# Paired mutations in an antibody Fv modelled against a zinc ribbon protein

The binder, an antibody Fv, covers a surface where cysteine-bearing loops meet a helix with both nonpolar and polar side chains. This surface belongs to a putative zinc ribbon domain-containing protein from Bacteroidota, and the sequence may represent just one of its domains.

Target sequence: MENKIICQSCGMPLDTEAVKGTEKNGLKSNEYCKYCYEDGTFKNPKMNLEDMENNVKNQMKKLELHEYAIQKAVNILPALKRWKSN

Starting design: VH: EVQLVESGAEVKKPGASVKVSCKASGYTSTLYLMHWVRQAPGQRLEWMGWILDEYDAIKYSQKFQDRVTITRDTSASTAYMELSSLRSEDTAIYYCARMDIFFLLAGGSSDTGPEFYWGQGTLVTVSS VL: QSALTQPASVSGSPGQSITISCTGTSSDVLSSDDISWFQQHPGKAPKLMLYDVSKRPSGVSSRFSGSKSGNTASLTISGLQAEDEADYYCSSDFPSYVMVFGGGTKLTVL

In silico complex, binder last:
Amino acid sequence: MENKIICQSCGMPLDTEAVKGTEKNGLKSNEYCKYCYEDGTFKNPKMNLEDMENNVKNQMKKLELHEYAIQKAVNILPALKRWKSN
Amino acid sequence: EVQLVESGAEVKKPGASVKVSCKASGYTSTLYLMHWVRQAPGQRLEWMGWILDEYDAIKYSQKFQDRVTITRDTSASTAYMELSSLRSEDTAIYYCARMDIFFLLAGGSSDTGPEFYWGQGTLVTVSS
Amino acid sequence: QSALTQPASVSGSPGQSITISCTGTSSDVLSSDDISWFQQHPGKAPKLMLYDVSKRPSGVSSRFSGSKSGNTASLTISGLQAEDEADYYCSSDFPSYVMVFGGGTKLTVL
């Protein structure tokens, strides 16, 4: 059965234990990836939603991906837990 | 931990083709570039191309673009590199190398870098 | 043509520091900070030692450091150890992750 979990900061999939971040007690996070979140804190705490949107956009443009794919990846970000309540 | 296991050594004649496989095992991210890099005896590393499965994106080296085809089988977690019209100077070790781009898209900070893994290499010998 | 030039070899004694240079043949090749360094022991696949000029991946000793000035990137190994004896390659993946490798430098430890 399909069970999809995405990082609530960057929108990338958390489909293995190895990409999950960690809580302060060392347990794996089911909400955030290891590149966003470690030891119960965000690794990029000064980043706001616009910064994350621009980063995803710029990195996908470097890969020369289609504009439609870029827009799809950016459009999910505002609804993620990290950004939704700010 | 990701492991990349490449297919076994090949001996080929000039004019033939070779297809090297690279199977990923362990955990896998869905967002990575699979690079193909070769190294002829006593020579430097030479990039051949990459494939990004998530968005059906492929990039080829200008040197190899007329002879190389990079493909994947998503269900088998396997990438392939096929080099046609082989010449003796194509004798080399062929590496697959996986670069995690998840880090870049996540806006990663300074104390965790990209995961970059290499296969063990596949020796392709082209001799008459 | 290679766009990145490295010395063919360098040597040092245990405990010393050594520096390996990587110079672009065009200023555009090293205009960005998308510079990596790879270590390769004989018969082994390369290993990433530095990325983004100076950043270390997890598990890489702080003895390895990097810098860039003008059109030259540098890898410095302090406290040289026997296991550091290997070939070292600089690379650039700007723009579209198209990798360009330097010619490689053989490091000999006494």
């Amino acid at each position: 059965m399909e069970n999809k979990i995405i990082c609530q900061s960057c929108g990338m999939p958390l489909d293995t234990e190895a990409v999950k971040g960690t809580e302060k007690n060392g347990l794996k996070s089911n909400e955030y990836c290891k590149y966003c979140y470690e030891d119960g804190t965000f690794k990029n705490p000064k980043m706001n939603l616009e910064d994350m949107e621009n980063n995803v956009k710029n990195q996908m443009k470097k890969l020369e991906l289609h504009e439609y794919a870029i827009q799809k990846a950016v459009n999910i970000l505002p609804a993620l837990k990290r950004w939704k309540s700010n | 931990e990701v492991q990349l296991v490449e297919s076994g050594a090949e001996v080929k004649k000039p004019g033939a083709s070779v297809k090297v496989s690279c199977k990923a095992s362990g955990y896998t991210s869905t967002l990575y570039l699979m690079h193909w890099v070769r190294q002829a005896p006593g020579q430097r590393l030479e990039w051949m191309g990459w494939i990004l499965d998530e968005y059906d994106a492929i990039k080829y080296s200008q040197k190899f673009q007329d002879r190389v085809t990079i493909t994947r089988d998503t269900s088998a977690s396997t990438a392939y590199m096929e080099l046609s019209s082989l010449r003796s100077e194509d004798t080399a070790i062929y590496y697959c190398a996986r670069m995690d781009i998840f880090f870049l898209l996540a806006g990663g900070s300074s104390d965790t870098g990209p995961e970059f893994y290499w296969g063990q290499g596949t020796l392709v010998t082209v001799s008459s | 043509q290679s766009a990145l030039t490295q010395p063919a070899s360098v040597s040092g004694s245990p405990g010393q520091s050594i520096t390996i240079s990587c110079t672009g043949t065009s200023s555009d090749v090293l205009s960005s900070d998308d510079i990596s360094w790879f270590q390769q022991h004989p018969g082994k696949a390369p290993k990433l030692m530095l990325y983004d000029v100076s950043k270390r991946p997890s598990g890489v000793s702080s003895r390895f450091s990097g810098s860039k000035s003008g059109n030259t990137a540098s890898l410095t190994i302090s406290g040289l150890q026997a296991e550091d004896e290997a070939d070292y390659y600089c690379s650039s993946d700007f723009p579209s992750y198209v990798m360009v490798f330097g010619g490689g430098t053989k490091l000999t430890v006494l």

All structures and outcomes here are computed predictions, not laboratory measurements. Numbering is sequential along each chain and follows no antibody scheme. Each trial mutates the current lead, initially the starting design, and is compared with it. Mutations are carried forward only where stated.

## Heavy-chain loops across the target's loops and helix

In trial 1, heavy-chain T30D + F102P is a large predicted loss for binding. The variant has no reliable pose. In the current lead, T30 grazes target D15, while F102 in CDR-H3 rests against target M12, P13, C33 and Y35. Aspartate may repel D15, and proline may both shrink the packing surface and constrain the loop.

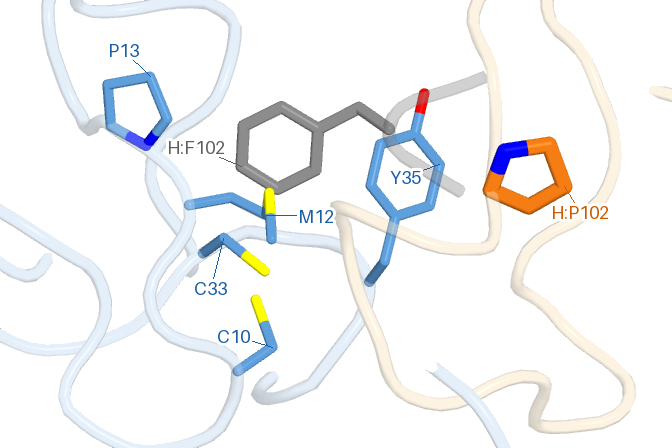
Heavy-chain F102P overlaid on the earlier pose near target M12, P13, C33 and Y35, with the old side chain gray, the new one orange and target residues blue. Throughout, dashed lines are the polar contacts of just the one model drawn; a bond that most other predictions lack is treated as absent in the text.

Carrying heavy-chain Y55V + S109W, the binder in trial 2 is predicted to bind far worse than the current lead. Its placement is uncertain. Valine probably cannot span target M60, L65 and A69 as the CDR-H2 tyrosine does, and tryptophan adds considerable bulk where serine only brushes target K43.

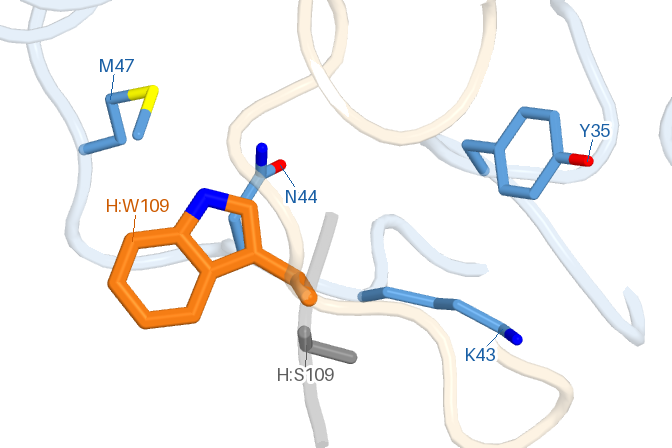
Heavy-chain S109W near target Y35, K43, N44 and M47.

In trial 3, heavy-chain L105I + G107I hinders predicted binding. L105 packs against target M12 and Q59 and hydrogen-bonds through its backbone to N55, whereas isoleucine merely skims target C10 and N55. Heavy-chain I107 packs against target M47 and N55, which glycine hardly reaches, but heavy-chain F102 loses target P13. Branching close to the backbone may suit position 105 poorly.

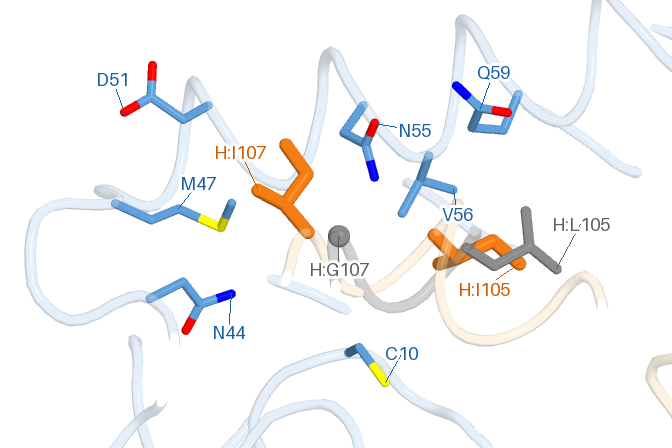
Heavy-chain L105I + G107I with target C10, M47, N55 and Q59.

When heavy-chain K59Y + G107Q is applied in trial 4, contact with the target is expected to weaken sharply. No dependable pose emerges. Tyrosine cannot form the salt bridge that K59 makes with target E64, and glutamine may restrict a flexible stretch of CDR-H3 beside target N44, M47 and N55.

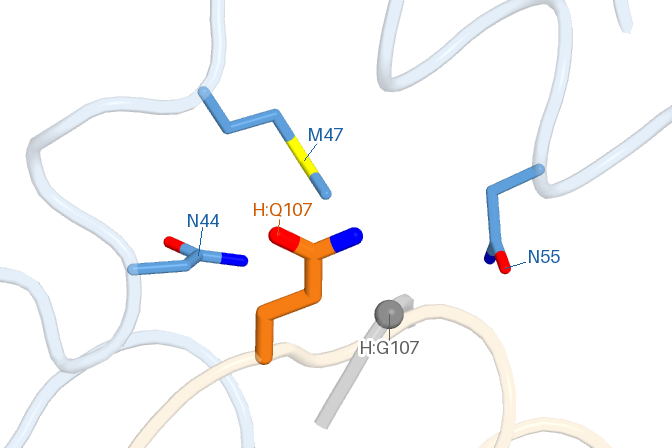
Heavy-chain G107Q overlaid on the earlier pose near target N44, M47 and N55.

## The helix end and neighboring loops

In trial 5, heavy-chain K59H + light-chain Y97V is a non-event for predicted binding. Histidine packs against target E64 in place of the salt bridge. Valine gives up the tyrosine's hydrogen bond to target Q59 and its packing with K62, but touches L63 and E64. A new backbone hydrogen bond from heavy-chain T28 to target T16 may offset some losses. The E64 salt bridge appears dispensable here.

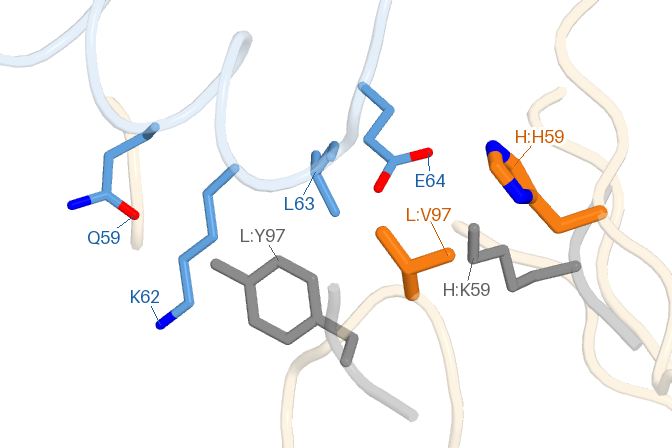
Light-chain Y97V + heavy-chain K59H with target Q59, K62, L63 and E64.

With heavy-chain K59Y + L105D, the binder in trial 6 is expected to bind much worse than the current lead. Its pose is unresolved. Aspartate would put a charge where leucine lies against target M12, a plausible penalty. However, K59Y again removes the bridge to target E64 and also features in trial 4, so it may contribute.

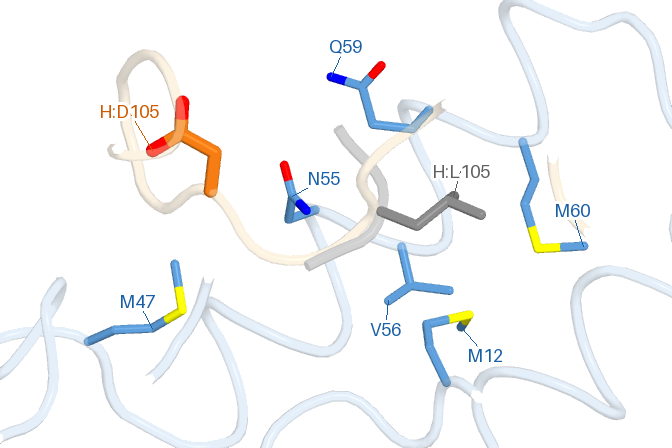
Heavy-chain L105D overlaid on the earlier pose near target M12, N55, V56 and Q59.

In trial 7, heavy-chain L31F + S109G is binding-neutral in the prediction. The larger CDR-H1 side chain retains target M12 but loses P13, as does heavy-chain F102. Glycine drops the serine's marginal contact with target K43. Either leucine or phenylalanine seems able to cover the methionine.

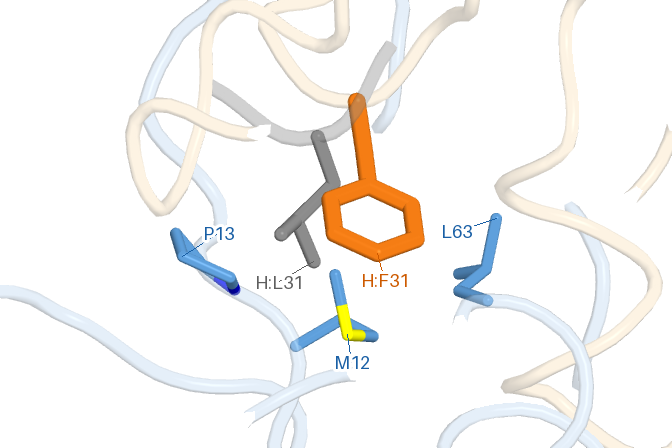
Heavy-chain L31F with target M12, P13 and L63.

Once heavy-chain F103I + L105V is applied in trial 8, predicted binding weakens. The variant cannot be placed with confidence. Isoleucine removes the aromatic ring that meets target Y35, and valine shortens the side chain that meets target M12 and Q59. Like isoleucine in trial 3, valine branches near the backbone, which may be awkward at position 105.

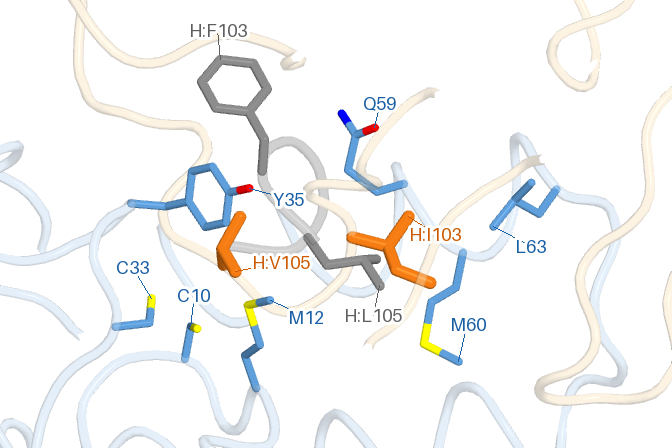
Heavy-chain L105V + F103I with target M12, Y35, Q59 and L63.

In trial 9, heavy-chain W50M + E115I is a major loss for modelled binding. No trustworthy arrangement is available to inspect. Methionine replaces a broad, rigid ring lying against target L63, and isoleucine cannot preserve the glutamate's salt bridge to target K34. Either could account for the decline.

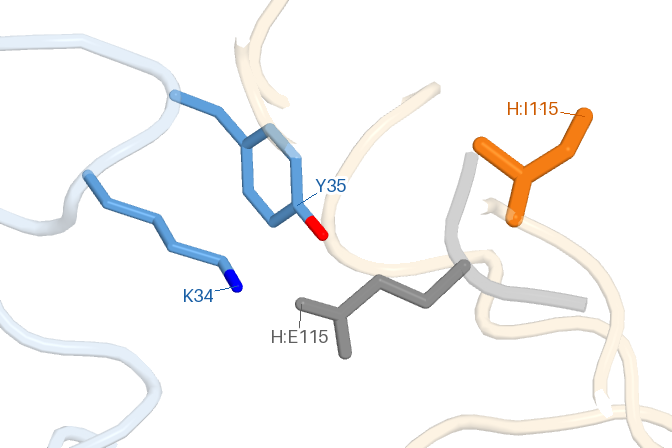
Heavy-chain E115I overlaid on the earlier pose near target K34 and Y35.

Carrying heavy-chain Y27K + A106L, the binder in trial 10 is predicted to bind worse than the current lead. Its orientation is uncertain. A charged lysine may be a poor substitute for the ring covering target T16, A18 and V19, while leucine may crowd the spot where alanine meets target C10.

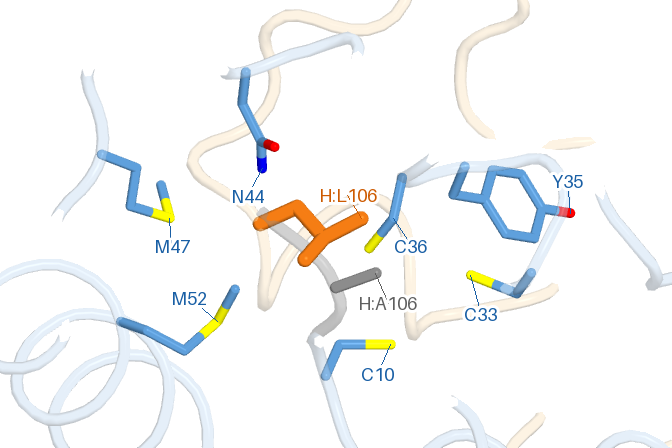
Heavy-chain A106L near target C10, C33, Y35 and C36.

## CDR-H3 and the surrounding contacts

In trial 11, heavy-chain M99D + L105F helps predicted binding. Phenylalanine keeps the contacts with target M12 and Q59 and the backbone hydrogen bond to N55, and also reaches M60 and L63. Heavy-chain T30 gains a hydrogen bond to target D15, although heavy-chain D100 loses its bond to target Y35. Broader nonpolar packing is a likely explanation, but position 99, which makes no stable target contact before or after, could act indirectly. This variant becomes the current lead.

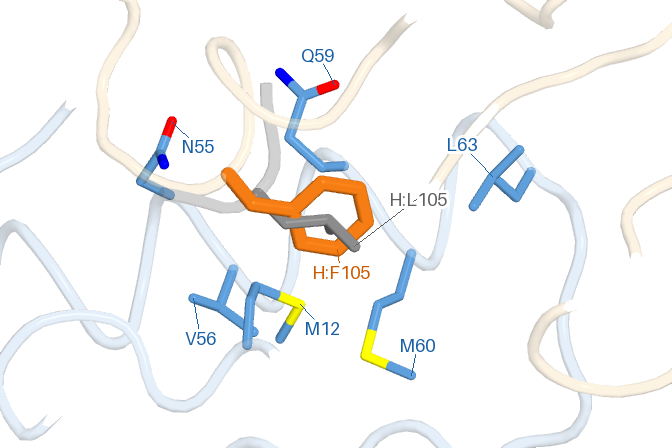
Heavy-chain L105F with target M12, N55, Q59, M60 and L63.

When heavy-chain F102H + D111N is applied in trial 12, predicted binding strengthens. Histidine keeps a flat ring against target M12, V19, C33 and Y35, losing P13. Asparagine removes a negative charge near target E38, probably easing repulsion without forming a lasting contact. Heavy-chain D100 regains its hydrogen bond to target Y35, while heavy-chain F105 slips off target L63. Both mutations are carried forward.

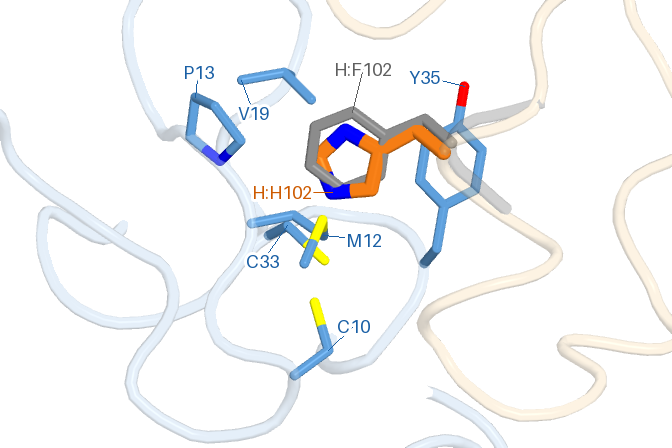
Heavy-chain F102H with target M12, P13, V19, C33 and Y35.

In trial 13, heavy-chain S109G + N111L is a large predicted loss for binding. The pose shifts, and position 109 brushes target Q59 instead of Y35 and K43. Heavy-chain T30 loses its hydrogen bond to target D15, and heavy-chain L31 trades target M12 for P13. Neither residue at position 111 holds a target contact, so local contacts explain little. S109G is tolerated in trial 7, which casts suspicion on the leucine, though the background differs.

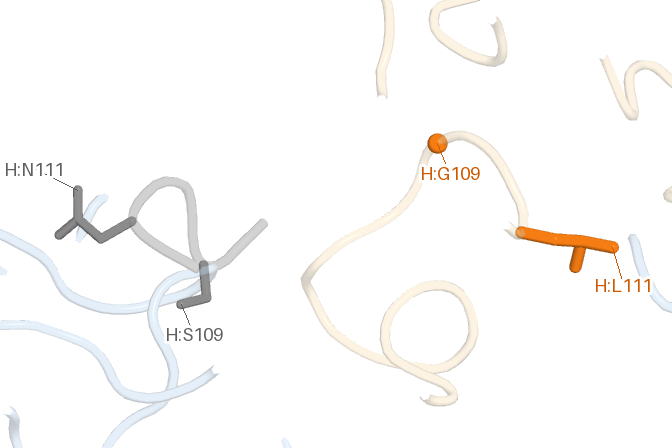
Heavy-chain S109G + N111L, with the old binder overlaid on the new pose and no target residue close enough to draw.

With heavy-chain F103R + light-chain D34T, the binder in trial 14 is expected to bind better than the current lead. Arginine preserves packing against target Y35, plausibly because its flat, charged tip suits an aromatic face. Threonine gives up a salt bridge to target K62 and only grazes it. New hydrogen bonds from heavy-chain T28 and S110 to target T16 and K43, respectively, may compensate. The pair enters the current lead, with neither mutation tested alone.

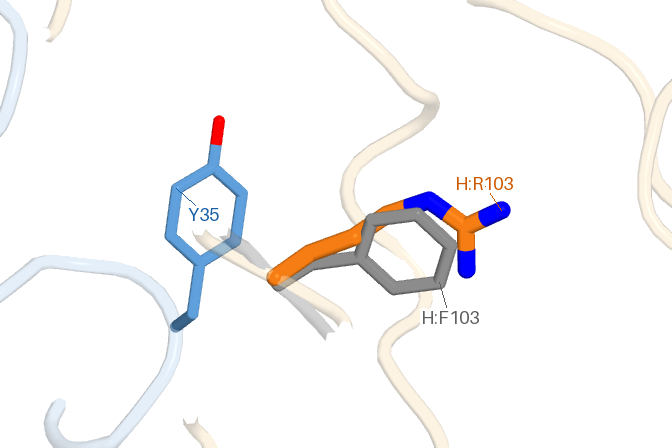
Heavy-chain F103R with target Y35.

In trial 15, heavy-chain T30Y + H102A strongly hinders predicted binding. Tyrosine exchanges the hydrogen bond to target D15 for one to K4 and packs against P13, while heavy-chain E54 loses its salt bridge to target K4. Alanine retains target M12 and Y35 but not C33. As in trial 1, replacing both the threonine and the aromatic ring seems costly, and their effects cannot be separated.

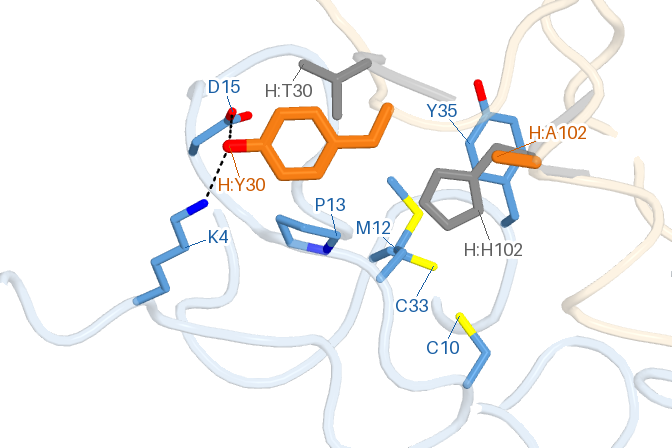
Heavy-chain H102A + T30Y with target K4, M12, D15, C33 and Y35.

When heavy-chain F105Y + G107S is applied in trial 16, contact with the target is expected to weaken greatly. Tyrosine keeps target M12, V56, Q59 and M60 but loses L63, which the phenylalanine reaches in the current lead. Serine only skims target N55. Heavy-chain G108 and S109 gain backbone hydrogen bonds to the target helix, while S110 loses its bond to target K43. A hydroxyl in nonpolar surroundings or a rearranged loop may be responsible.

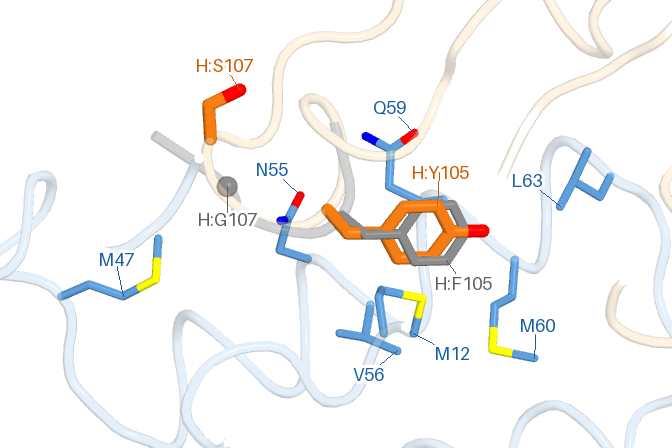
Heavy-chain F105Y + G107S with target M12, N55, V56, M60 and L63.

## CDR-H3 and CDR-L3 along the helix

In trial 17, heavy-chain G107D + light-chain Y97K is a non-event for modelled binding. Where glycine makes only glancing contact, aspartate packs against target C36, N44 and M47, hydrogen-bonds to the N44 backbone and forms a salt bridge with R82. Lysine keeps target L63 but loses the Q59 hydrogen bond and K62 packing. Heavy-chain L52 and I101 also leave target L63, so gains and losses may cancel.

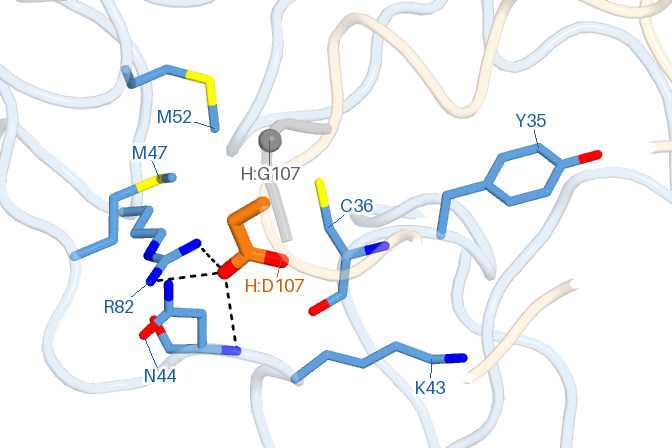
Heavy-chain G107D with target C36, N44, M47 and R82.

Carrying heavy-chain I101A + light-chain D93H, the binder in trial 18 is predicted to bind worse than the current lead. Alanine no longer reaches target L63, and histidine loses the aspartate's salt bridge to target K62. Heavy-chain L33 takes up contact with target L63 as heavy-chain L52 moves to target L65, apparently without making up the deficit.

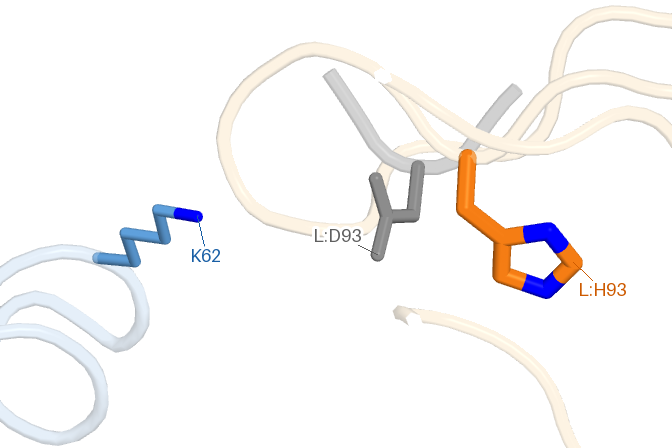
Light-chain D93H with target K62.

## The complete interface

The best design overall comes from trial 14 and carries heavy-chain M99D + F102H + F103R + L105F + D111N with light-chain D34T. It is predicted to bind far better than the starting design, and its interface is modelled with confidence.

Final design: VH: EVQLVESGAEVKKPGASVKVSCKASGYTSTLYLMHWVRQAPGQRLEWMGWILDEYDAIKYSQKFQDRVTITRDTSASTAYMELSSLRSEDTAIYYCARDDIHRLFAGGSSNTGPEFYWGQGTLVTVSS VL: QSALTQPASVSGSPGQSITISCTGTSSDVLSSDTISWFQQHPGKAPKLMLYDVSKRPSGVSSRFSGSKSGNTASLTISGLQAEDEADYYCSSDFPSYVMVFGGGTKLTVL

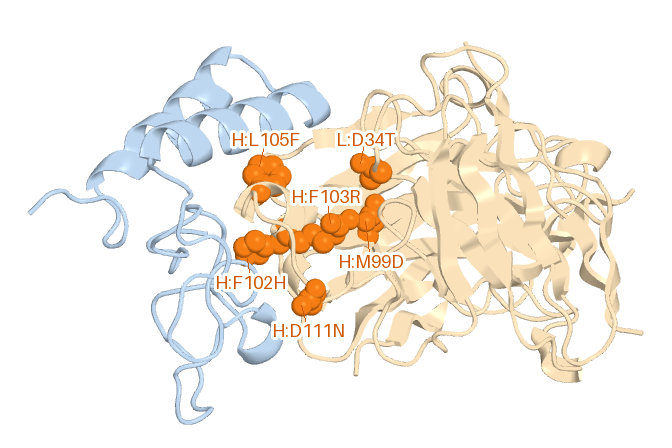
The final complex, with the target pale blue, the binder pale orange and side chains that differ from the start shown as orange spheres.

Because mutations come in pairs, preferences at single positions remain inferences. The predictions favor a CDR-H3 that links the target's loops to its helix. At heavy-chain position 105, phenylalanine covers target M12, V56, Q59, M60 and L63, while the backbone at 104 and 105 hydrogen-bonds to target N55. A ring such as histidine at heavy-chain 102 suits target M12, C33 and Y35, and arginine at 103 fits against the same tyrosine. Large nonpolar or aromatic residues at heavy-chain 50, 52, 55 and 101 cover target M60, L63 and L65.

Around this core, the predictions favor threonine at heavy-chain 30 beside target D15, uncharged asparagine at heavy-chain 111 near target E38, and acidic residues facing target lysines: heavy-chain E54 with K4, heavy-chain E115 with K34 and light-chain D93 with K62. The bridges from heavy-chain K59 and light-chain D34 appear more expendable.

Substitutions to avoid, judging from the pairs that contain them, include isoleucine, valine, aspartate or tyrosine at heavy-chain 105, loss of the ring at 102, tyrosine at 59 and leucine at 111. Added contacts, as at heavy-chain 107, need not improve predicted binding when existing ones are lost along the helix.